# Substitutions in a nanobody against an ArsR family regulator

The target is an ArsR family transcriptional regulator from Subtercola vilae, or possibly one domain of it: MTIPASEVIRAISASAESVSEIVRRTCLRSDEVSETLDELERVGCVSELSVNGDTLYRANRHQISTVTLFGGFPGTT

The starting nanobody, numbered sequentially along its chain: QVQLVESGGGLVQAGGSLRLSCAASRSVDIILKMGWYRQAPGKQRELVADITRSGVPKYADSVKGRFTIARDNAKNTAYLQMNSLKPEDTAVYYCNAFIYYRGFGRLWGQGTQVTVSS

In silico complex, binder last:
Amino acid sequence: MTIPASEVIRAISASAESVSEIVRRTCLRSDEVSETLDELERVGCVSELSVNGDTLYRANRHQISTVTLFGGFPGTT
Amino acid sequence: QVQLVESGGGLVQAGGSLRLSCAASRSVDIILKMGWYRQAPGKQRELVADITRSGVPKYADSVKGRFTIARDNAKNTAYLQMNSLKPEDTAVYYCNAFIYYRGFGRLWGQGTQVTVSS
Repeated sequence: MTIPASEVIRAISASAESVSEIVRRTCLRSDEVSETLDELERVGCVSELSVNGDTLYRANRHQISTVTLFGGFPGTT
Repeated sequence: QVQLVESGGGLVQAGGSLRLSCAASRSVDIILKMGWYRQAPGKQRELVADITRSGVPKYADSVKGRFTIARDNAKNTAYLQMNSLKPEDTAVYYCNAFIYYRGFGRLWGQGTQVTVSS
């Protein structure tokens, strides 16, 4: 049921990172990281960037905040 | 425990239509994406279609033009309209949702059999 989305998001919270760097920071399997990034990108929580031919992933802080506010407290819209 | 409840499967002749439904068993904070995968005996499970909360659909090439996915965000329900059914569409269809409910999570339905006879 649970996927490691929070761990992946935390790994890219300060800067955009490659899959290799996310794997190193989270100690997750490479296929788990890639699948999680695909899910997060599909729903707008992560964006792909191209930097000097490298693929990096950046957190979309606005979308993540919108999603987590709905999940938080009484009065959530 | 939140569950996805599927309905609408069955037996139909080739060229016929079916409509699948998938609803959350109780309210969740956000359903970010809903869709269906299918698995036929001896084959790998494959994506059929999904749709994001913002309404962006995605289809497998094998079903484009024949199947239509839609969702009703107010009811936490998705619908798969399956037209021009072929025997190769025969499979168990599993609803899937990507959600945020006290964390990110993924839900699977129980599966519903769709059988298309010639």

Every structure and binding effect described here is a computational prediction, not a measurement.

## CDR3 and the target's amino-terminal end

The first step puts phenylalanine in place of the binder's Arg53, leucine in place of Phe104 and glycine in place of Arg106. In simulations of the complex, this variant is predicted to bind far less favorably than the starting design, which remains the current lead.

No reliable binding arrangement emerges. In the lead, Arg53 only grazes the target, but Phe104 rests on target Ala5, Ile9, Leu40, Cys45 and Val67, and Arg106 forms salt bridges with target Glu35 and Glu39. Leucine offers less hydrophobic surface and glycine no charge, so either could be responsible.

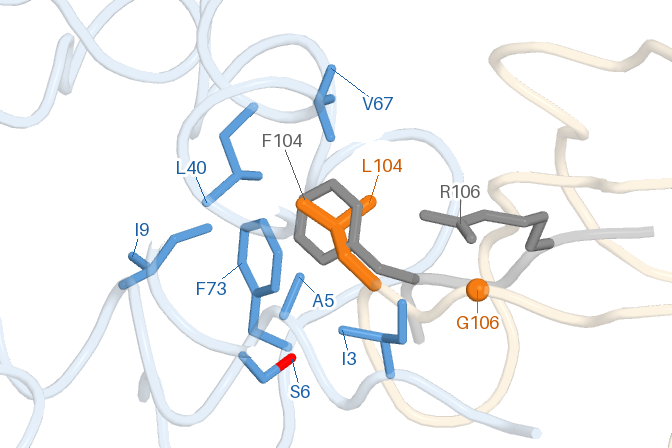
Leucine at 104 and glycine at 106 near target Ile3, Ile9 and Val67, with old side chains gray, new ones orange and target residues blue. The close-ups each come from a single predicted structure, whose polar contacts are dashed; only those that persist from model to model count as bonds in the text.

Next come valine in place of Asp29, aspartate in place of Gly103 and alanine in place of Gly105. Together they seem to enhance predicted affinity, and this variant becomes the current lead.

Asp103 hydrogen-bonds to target Ser6, where glycine made no lasting contact. Ala105 brushes the target's first residues, while Val29 gives up the aspartate's contact with target Gly71. Elsewhere, binder Arg102 gains contacts with target Gly71 and Phe73, and Phe104 leaves target Leu40 and Cys45. A carboxylate suits a serine hydroxyl, but the gain cannot be assigned to one substitution.

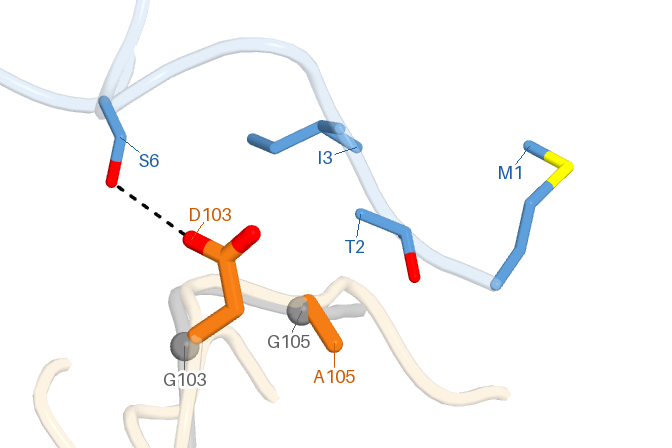
Alanine at 105 and aspartate at 103 beside target Met1, Thr2, Ile3 and Ser6.

With tyrosine in place of each of Thr52, Phe98 and Phe104, predicted binding gets much worse, and the lead stands.

The model cannot place this variant with confidence. In the lead, Phe98 lies against target Ile3, Glu39, Leu40 and Val43, and Phe104 against Ala5, Ile9 and Val67. These mostly nonpolar surroundings may leave an added hydroxyl without a partner. Tyrosine may also be too bulky where Thr52 meets target Arg42.

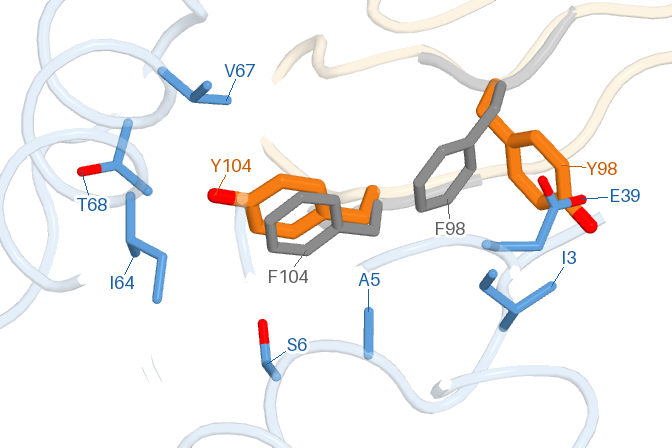
Tyrosines at 98 and 104, laid onto the lead's pose, near target Ile3, Ala5, Glu39 and Val67.

Threonine in place of Val28, asparagine in place of Tyr100 and lysine in place of Arg106 produce much looser predicted binding than the current lead, and are set aside.

The binder shifts on the target. Asn100 hydrogen-bonds to the backbone of target Ile64 instead of covering Val67, Thr68 and Gly71. Lys106 keeps the salt bridge to target Glu39 but loses the backbone bond to Met1, and Thr28 has no lasting contact. Binder Ile30 also leaves target Phe70. The new hydrogen bond apparently cannot offset these losses.

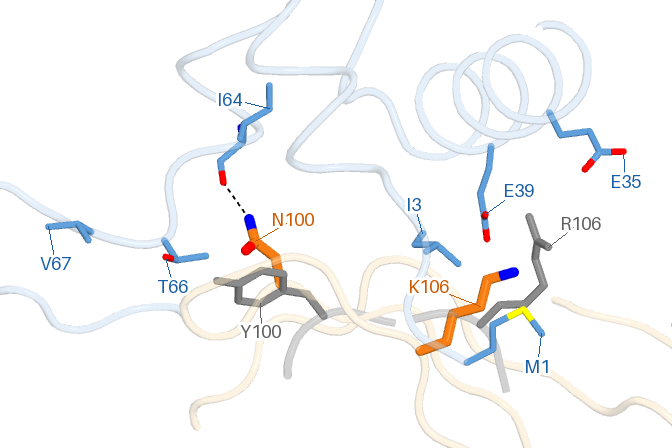
Lysine at 106 and asparagine at 100 with target Met1, Glu39, Ile64 and Val67.

## CDR2, CDR3 and the helix bearing target Arg42

The next step tries threonine in place of Asp50, leucine in place of Phe98 and phenylalanine in place of Tyr100. From simulations, the variant is expected to bind far less favorably than the current lead, and it is not kept.

Its position on the target is uncertain. Threonine cannot reproduce the salt bridge from Asp50 to target Arg42, and leucine has less surface to spread between target Ile3 and Val43. Both seem likelier causes than phenylalanine at 100, which retains an aromatic ring.

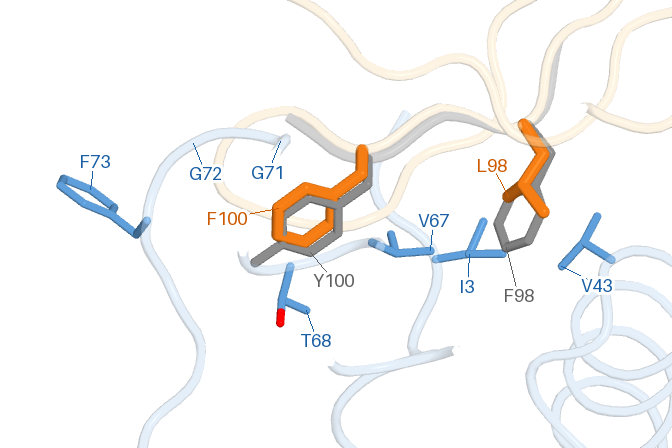
Leucine at 98 and phenylalanine at 100, laid onto the lead's pose, near target Ile3, Val43, Thr68 and Gly71.

Tryptophan in place of Asp50, serine in place of Ile51 and tryptophan in place of Tyr101 seem to diminish predicted affinity sharply, so the lead is unchanged.

No dependable complex is found. Ile51 and Tyr101 only skim the target in the lead, which points to the lost charge pair between Asp50 and target Arg42. Tryptophan can stack on arginine but cannot balance its charge. Serine at 51 might also weaken the binder's own packing.

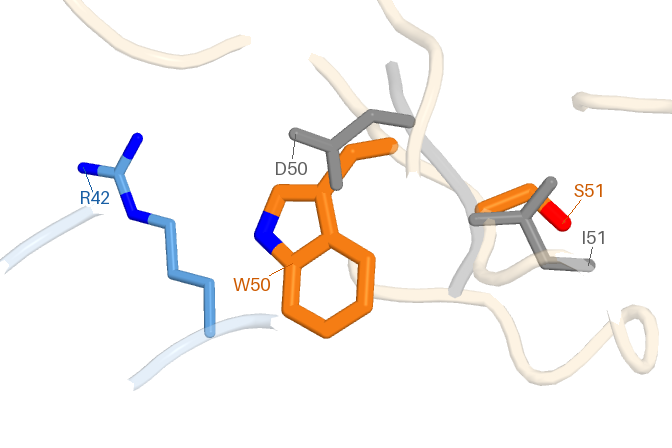
Tryptophan at 50 and serine at 51 beside target Arg42.

When tryptophan in place of Asp50 is instead combined with serine in place of Val28 and isoleucine in place of Ala105, predicted binding gets much worse. The lead stays.

Again the binder has no convincing placement. Val28 and Ala105 make only glancing contacts in the lead. Variants lacking Asp50 have now fared poorly with different accompanying substitutions, which suggests, without proving, that target Arg42 needs its acidic partner.

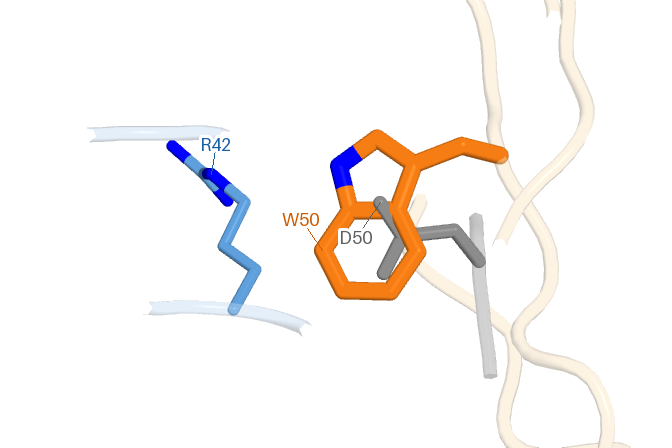
Tryptophan at 50 next to target Arg42.

Tyrosine in place of Phe98, serine in place of Tyr100 and tryptophan in place of Arg106 give far looser computed binding than the current lead, which is retained.

The model settles on no clear arrangement. Each substitution alters a substantial contact: a hydroxyl is added near target Leu40 and Val43, the ring over target Thr68 and Gly71 is removed, and the positive charge facing target Glu39 disappears. Their separate costs are unknown.

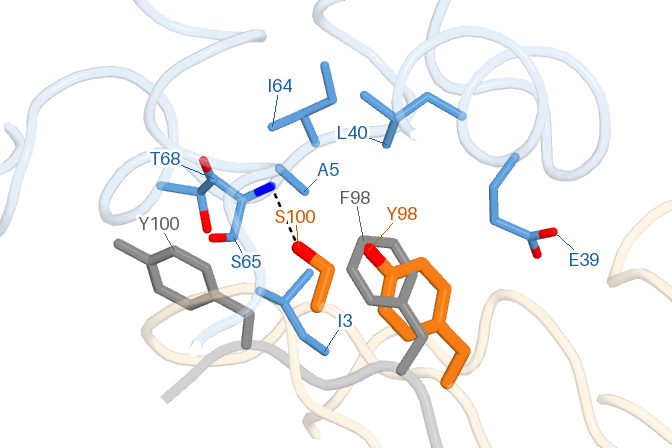
Tyrosine at 98 and serine at 100 near target Ile3, Glu39, Leu40 and Thr68.

The following step puts serine in place of Val56, arginine in place of Lys58 and proline in place of Ala105. In simulations, the variant is predicted to bind much less favorably than the current lead and is dropped.

No trustworthy structure results. Val56 bonds to target Arg42 through its backbone, which serine could also do. Arginine at 58 might crowd the same target residue, against which Lys58 rests, and proline could distort CDR3 by restricting its backbone. The contacts do not decide between these possibilities.

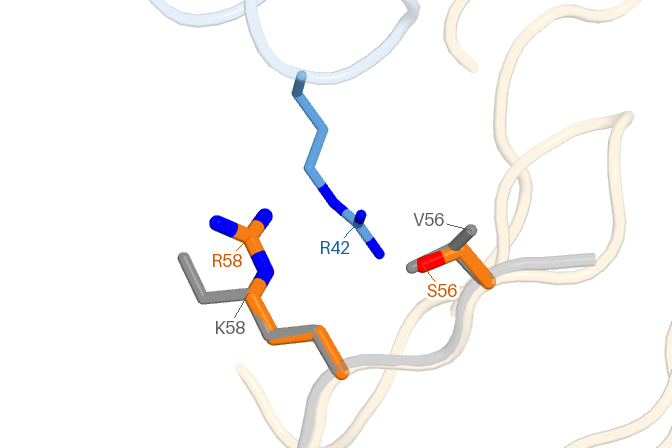
Arginine at 58 and serine at 56, laid onto the lead's pose, beside target Arg42.

Isoleucine in place of Val28, leucine in place of Phe98 and lysine in place of Arg106 appear to diminish predicted affinity, and the lead carries on.

Leu98 still touches target Glu39 and Val43 but no longer reaches Ile3 or Leu40. Lys106 keeps the salt bridge to target Glu39 while losing Met1 and Ile3, and Ile28 makes no lasting contact. Binder Phe104 picks up target Ile3, Leu40 and Cys45, but Tyr100 and Arg102 lose target Gly71. These conservative replacements seem to preserve the chemistry without the reach.

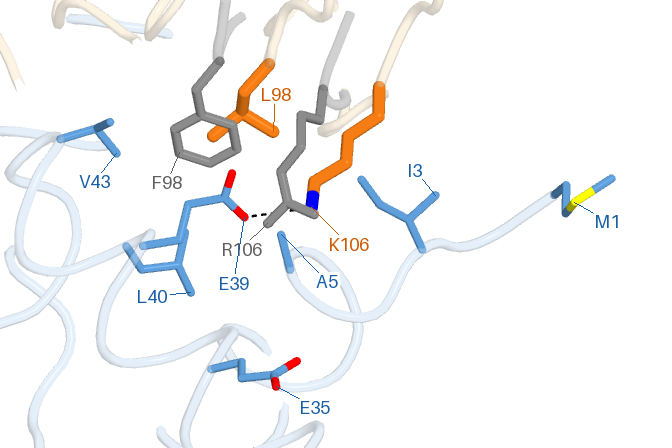
Leucine at 98 and lysine at 106 with target Met1, Ile3, Glu39, Leu40 and Val43.

## CDR1 and the target's Val67 to Gly72 segment

With glutamine in place of Val28, predicted binding stays about where it was, and the lead keeps its valine.

Val28 only brushes target Phe70 and Gly71. Gln28 forms a backbone-to-backbone hydrogen bond with target Gly72, while binder Phe104 loses contact with target Val67. The changes may cancel, or this peripheral side chain may simply matter little.

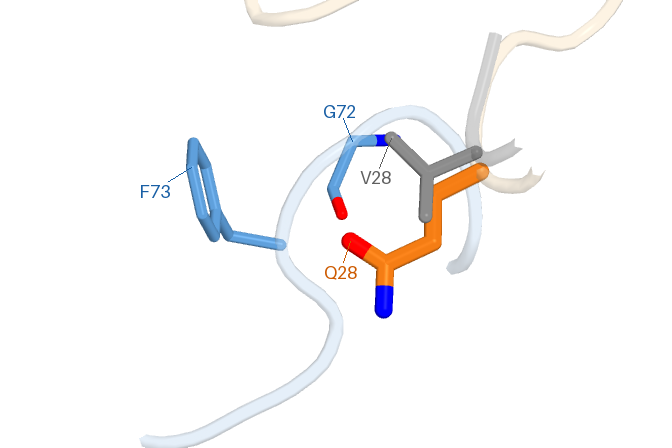
Glutamine at 28 near target Gly72 and Phe73.

Histidine in place of Ile30, glutamate in place of Val56 and glutamine in place of Phe104 produce much looser predicted binding than the current lead, and none is adopted.

The binder cannot be positioned reliably. Glutamine brings a polar amide to the nonpolar patch of target Ala5, Ile9 and Val67, a plausible cause. Histidine may also fit poorly where Ile30 meets target Phe70, and glutamate adds a charge near target Arg42 whose effect is unresolved.

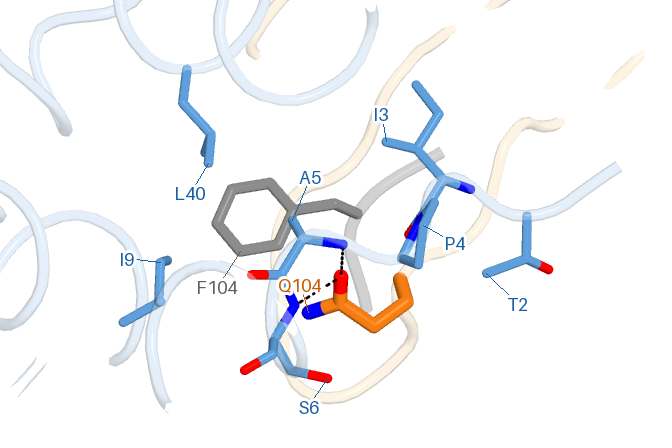
Glutamine at 104 among target Ile3, Ala5, Ile9 and Leu40.

Now asparagine is tried in place of Ile30. In simulations, the variant is predicted to bind more favorably than the current lead and takes over that role.

Asn30 keeps the isoleucine's contact with target Phe70 and adds a hydrogen bond to the backbone of target Val67. Because the substitution is made alone, the gain is its own, even though binder Arg102 loses target Gly71 and Phe73. A compact amide probably suits this spot because it can reach the backbone without surrendering the packing.

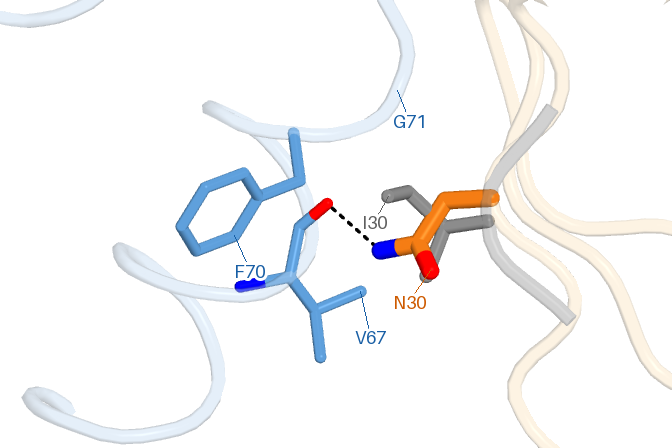
Asparagine at 30 beside target Val67, Phe70 and Gly71.

## Contacts around target Glu39 and Gly71

Aspartate in place of Val28, arginine in place of Lys33 and serine in place of Val56 seem to enhance predicted affinity, and all pass into the new lead.

The contacts do not explain the gain. Asp28 still grazes target Gly71, Arg33 keeps the salt bridge to target Glu39 and the contact with Arg42, and Ser56 keeps the backbone bond to target Arg42. Arginine may pair better with glutamate, but that is not tested alone. Serine at 56 is tolerated here, which suggests its companions caused the earlier loss.

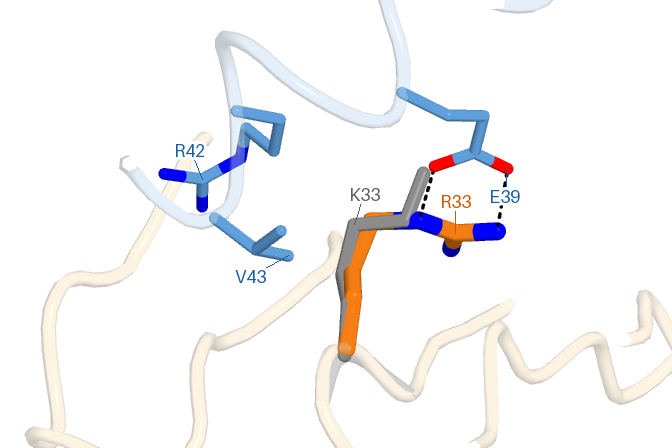
Arginine at 33 with target Glu39, Arg42 and Val43.

With serine in place of Thr52, glutamine in place of Pro57 and tyrosine in place of Arg106, predicted binding gets much worse, and the lead holds.

Ser52 and Gln57 lose touch with target Arg42, and binder Arg33 now sits close to that like charge. Tyr106 lies against target Ile3 and hydrogen-bonds to Glu39, but lacks the arginine's backbone bond to Met1 and its salt bridge, which in this lead goes to Glu35. A neutral hydroxyl probably serves this acidic patch less well.

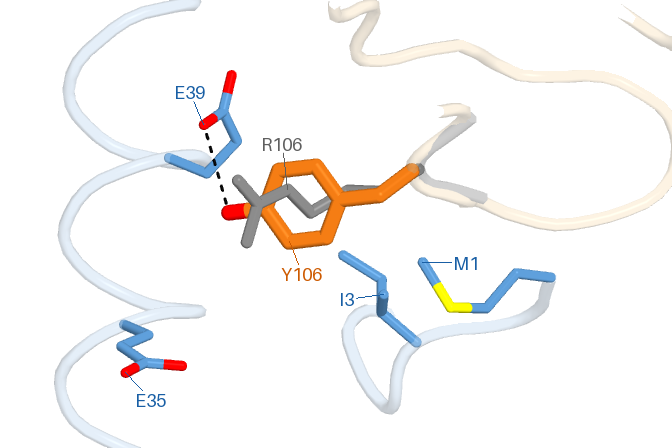
Tyrosine at 106 with target Met1, Ile3, Glu35 and Glu39.

Phenylalanine in place of Tyr100 produces predicted binding roughly equivalent to that of the current lead, which keeps its tyrosine.

Phe100 stays against target Thr68 but loses Gly71 and Gly72. The hydroxyl therefore seems to add little, and the earlier loss involving phenylalanine here more likely arose at position 50 or 98.

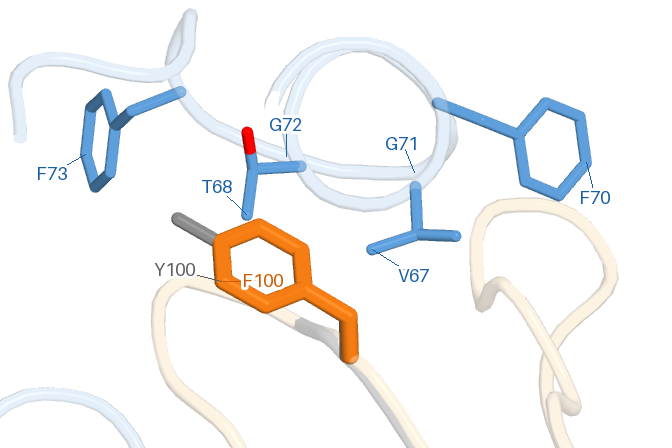
Phenylalanine at 100 near target Thr68, Gly71 and Gly72.

## What this target wants from a binder

The best design overall carries Asp28, Val29, Asn30, Arg33, Ser56, Asp103 and Ala105. It has a confidently modelled interface and is predicted to bind far better than the starting nanobody.

Its sequence: QVQLVESGGGLVQAGGSLRLSCAASRSDVNILRMGWYRQAPGKQRELVADITRSGSPKYADSVKGRFTIARDNAKNTAYLQMNSLKPEDTAVYYCNAFIYYRDFARLWGQGTQVTVSS

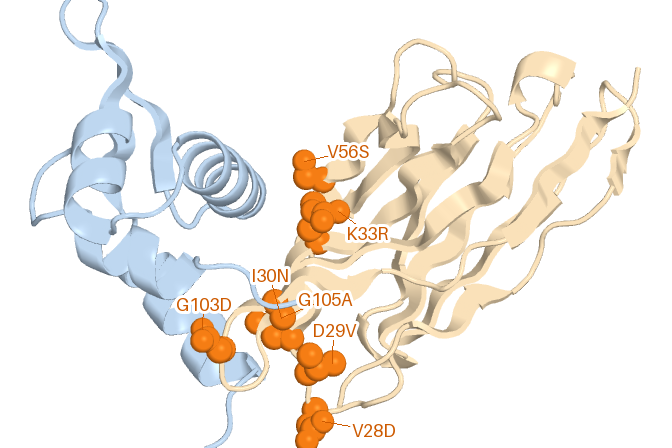
The whole final complex, with the target pale blue, the binder pale orange and side chains that differ from the start as orange spheres.

The predictions favor phenylalanines at binder positions 98 and 104, with Leu32 alongside, to cover the nonpolar surface formed by target Ile3, Ala5, Ile9, Leu40, Val43 and Val67. Position 100 suits an aromatic ring against target Thr68, with or without a hydroxyl.

They also favor complementary charges: arginine at 106 and a basic residue at 33 for target Glu35 and Glu39, and aspartate at 50 for target Arg42, with Thr52, Lys58 and the backbone of residue 56 around it. At the edges, asparagine at 30 bonds to the backbone of target Val67, the only gain traced to a single substitution, and aspartate at 103 meets target Ser6. Position 28 appears permissive.

The predictions argue against smaller or more polar side chains at 98 and 104, small polar ones at 100, removing the charge at 50, and replacing Arg106, even with lysine. Each of these is tested only alongside other substitutions, so the warnings are inferences from recurring patterns.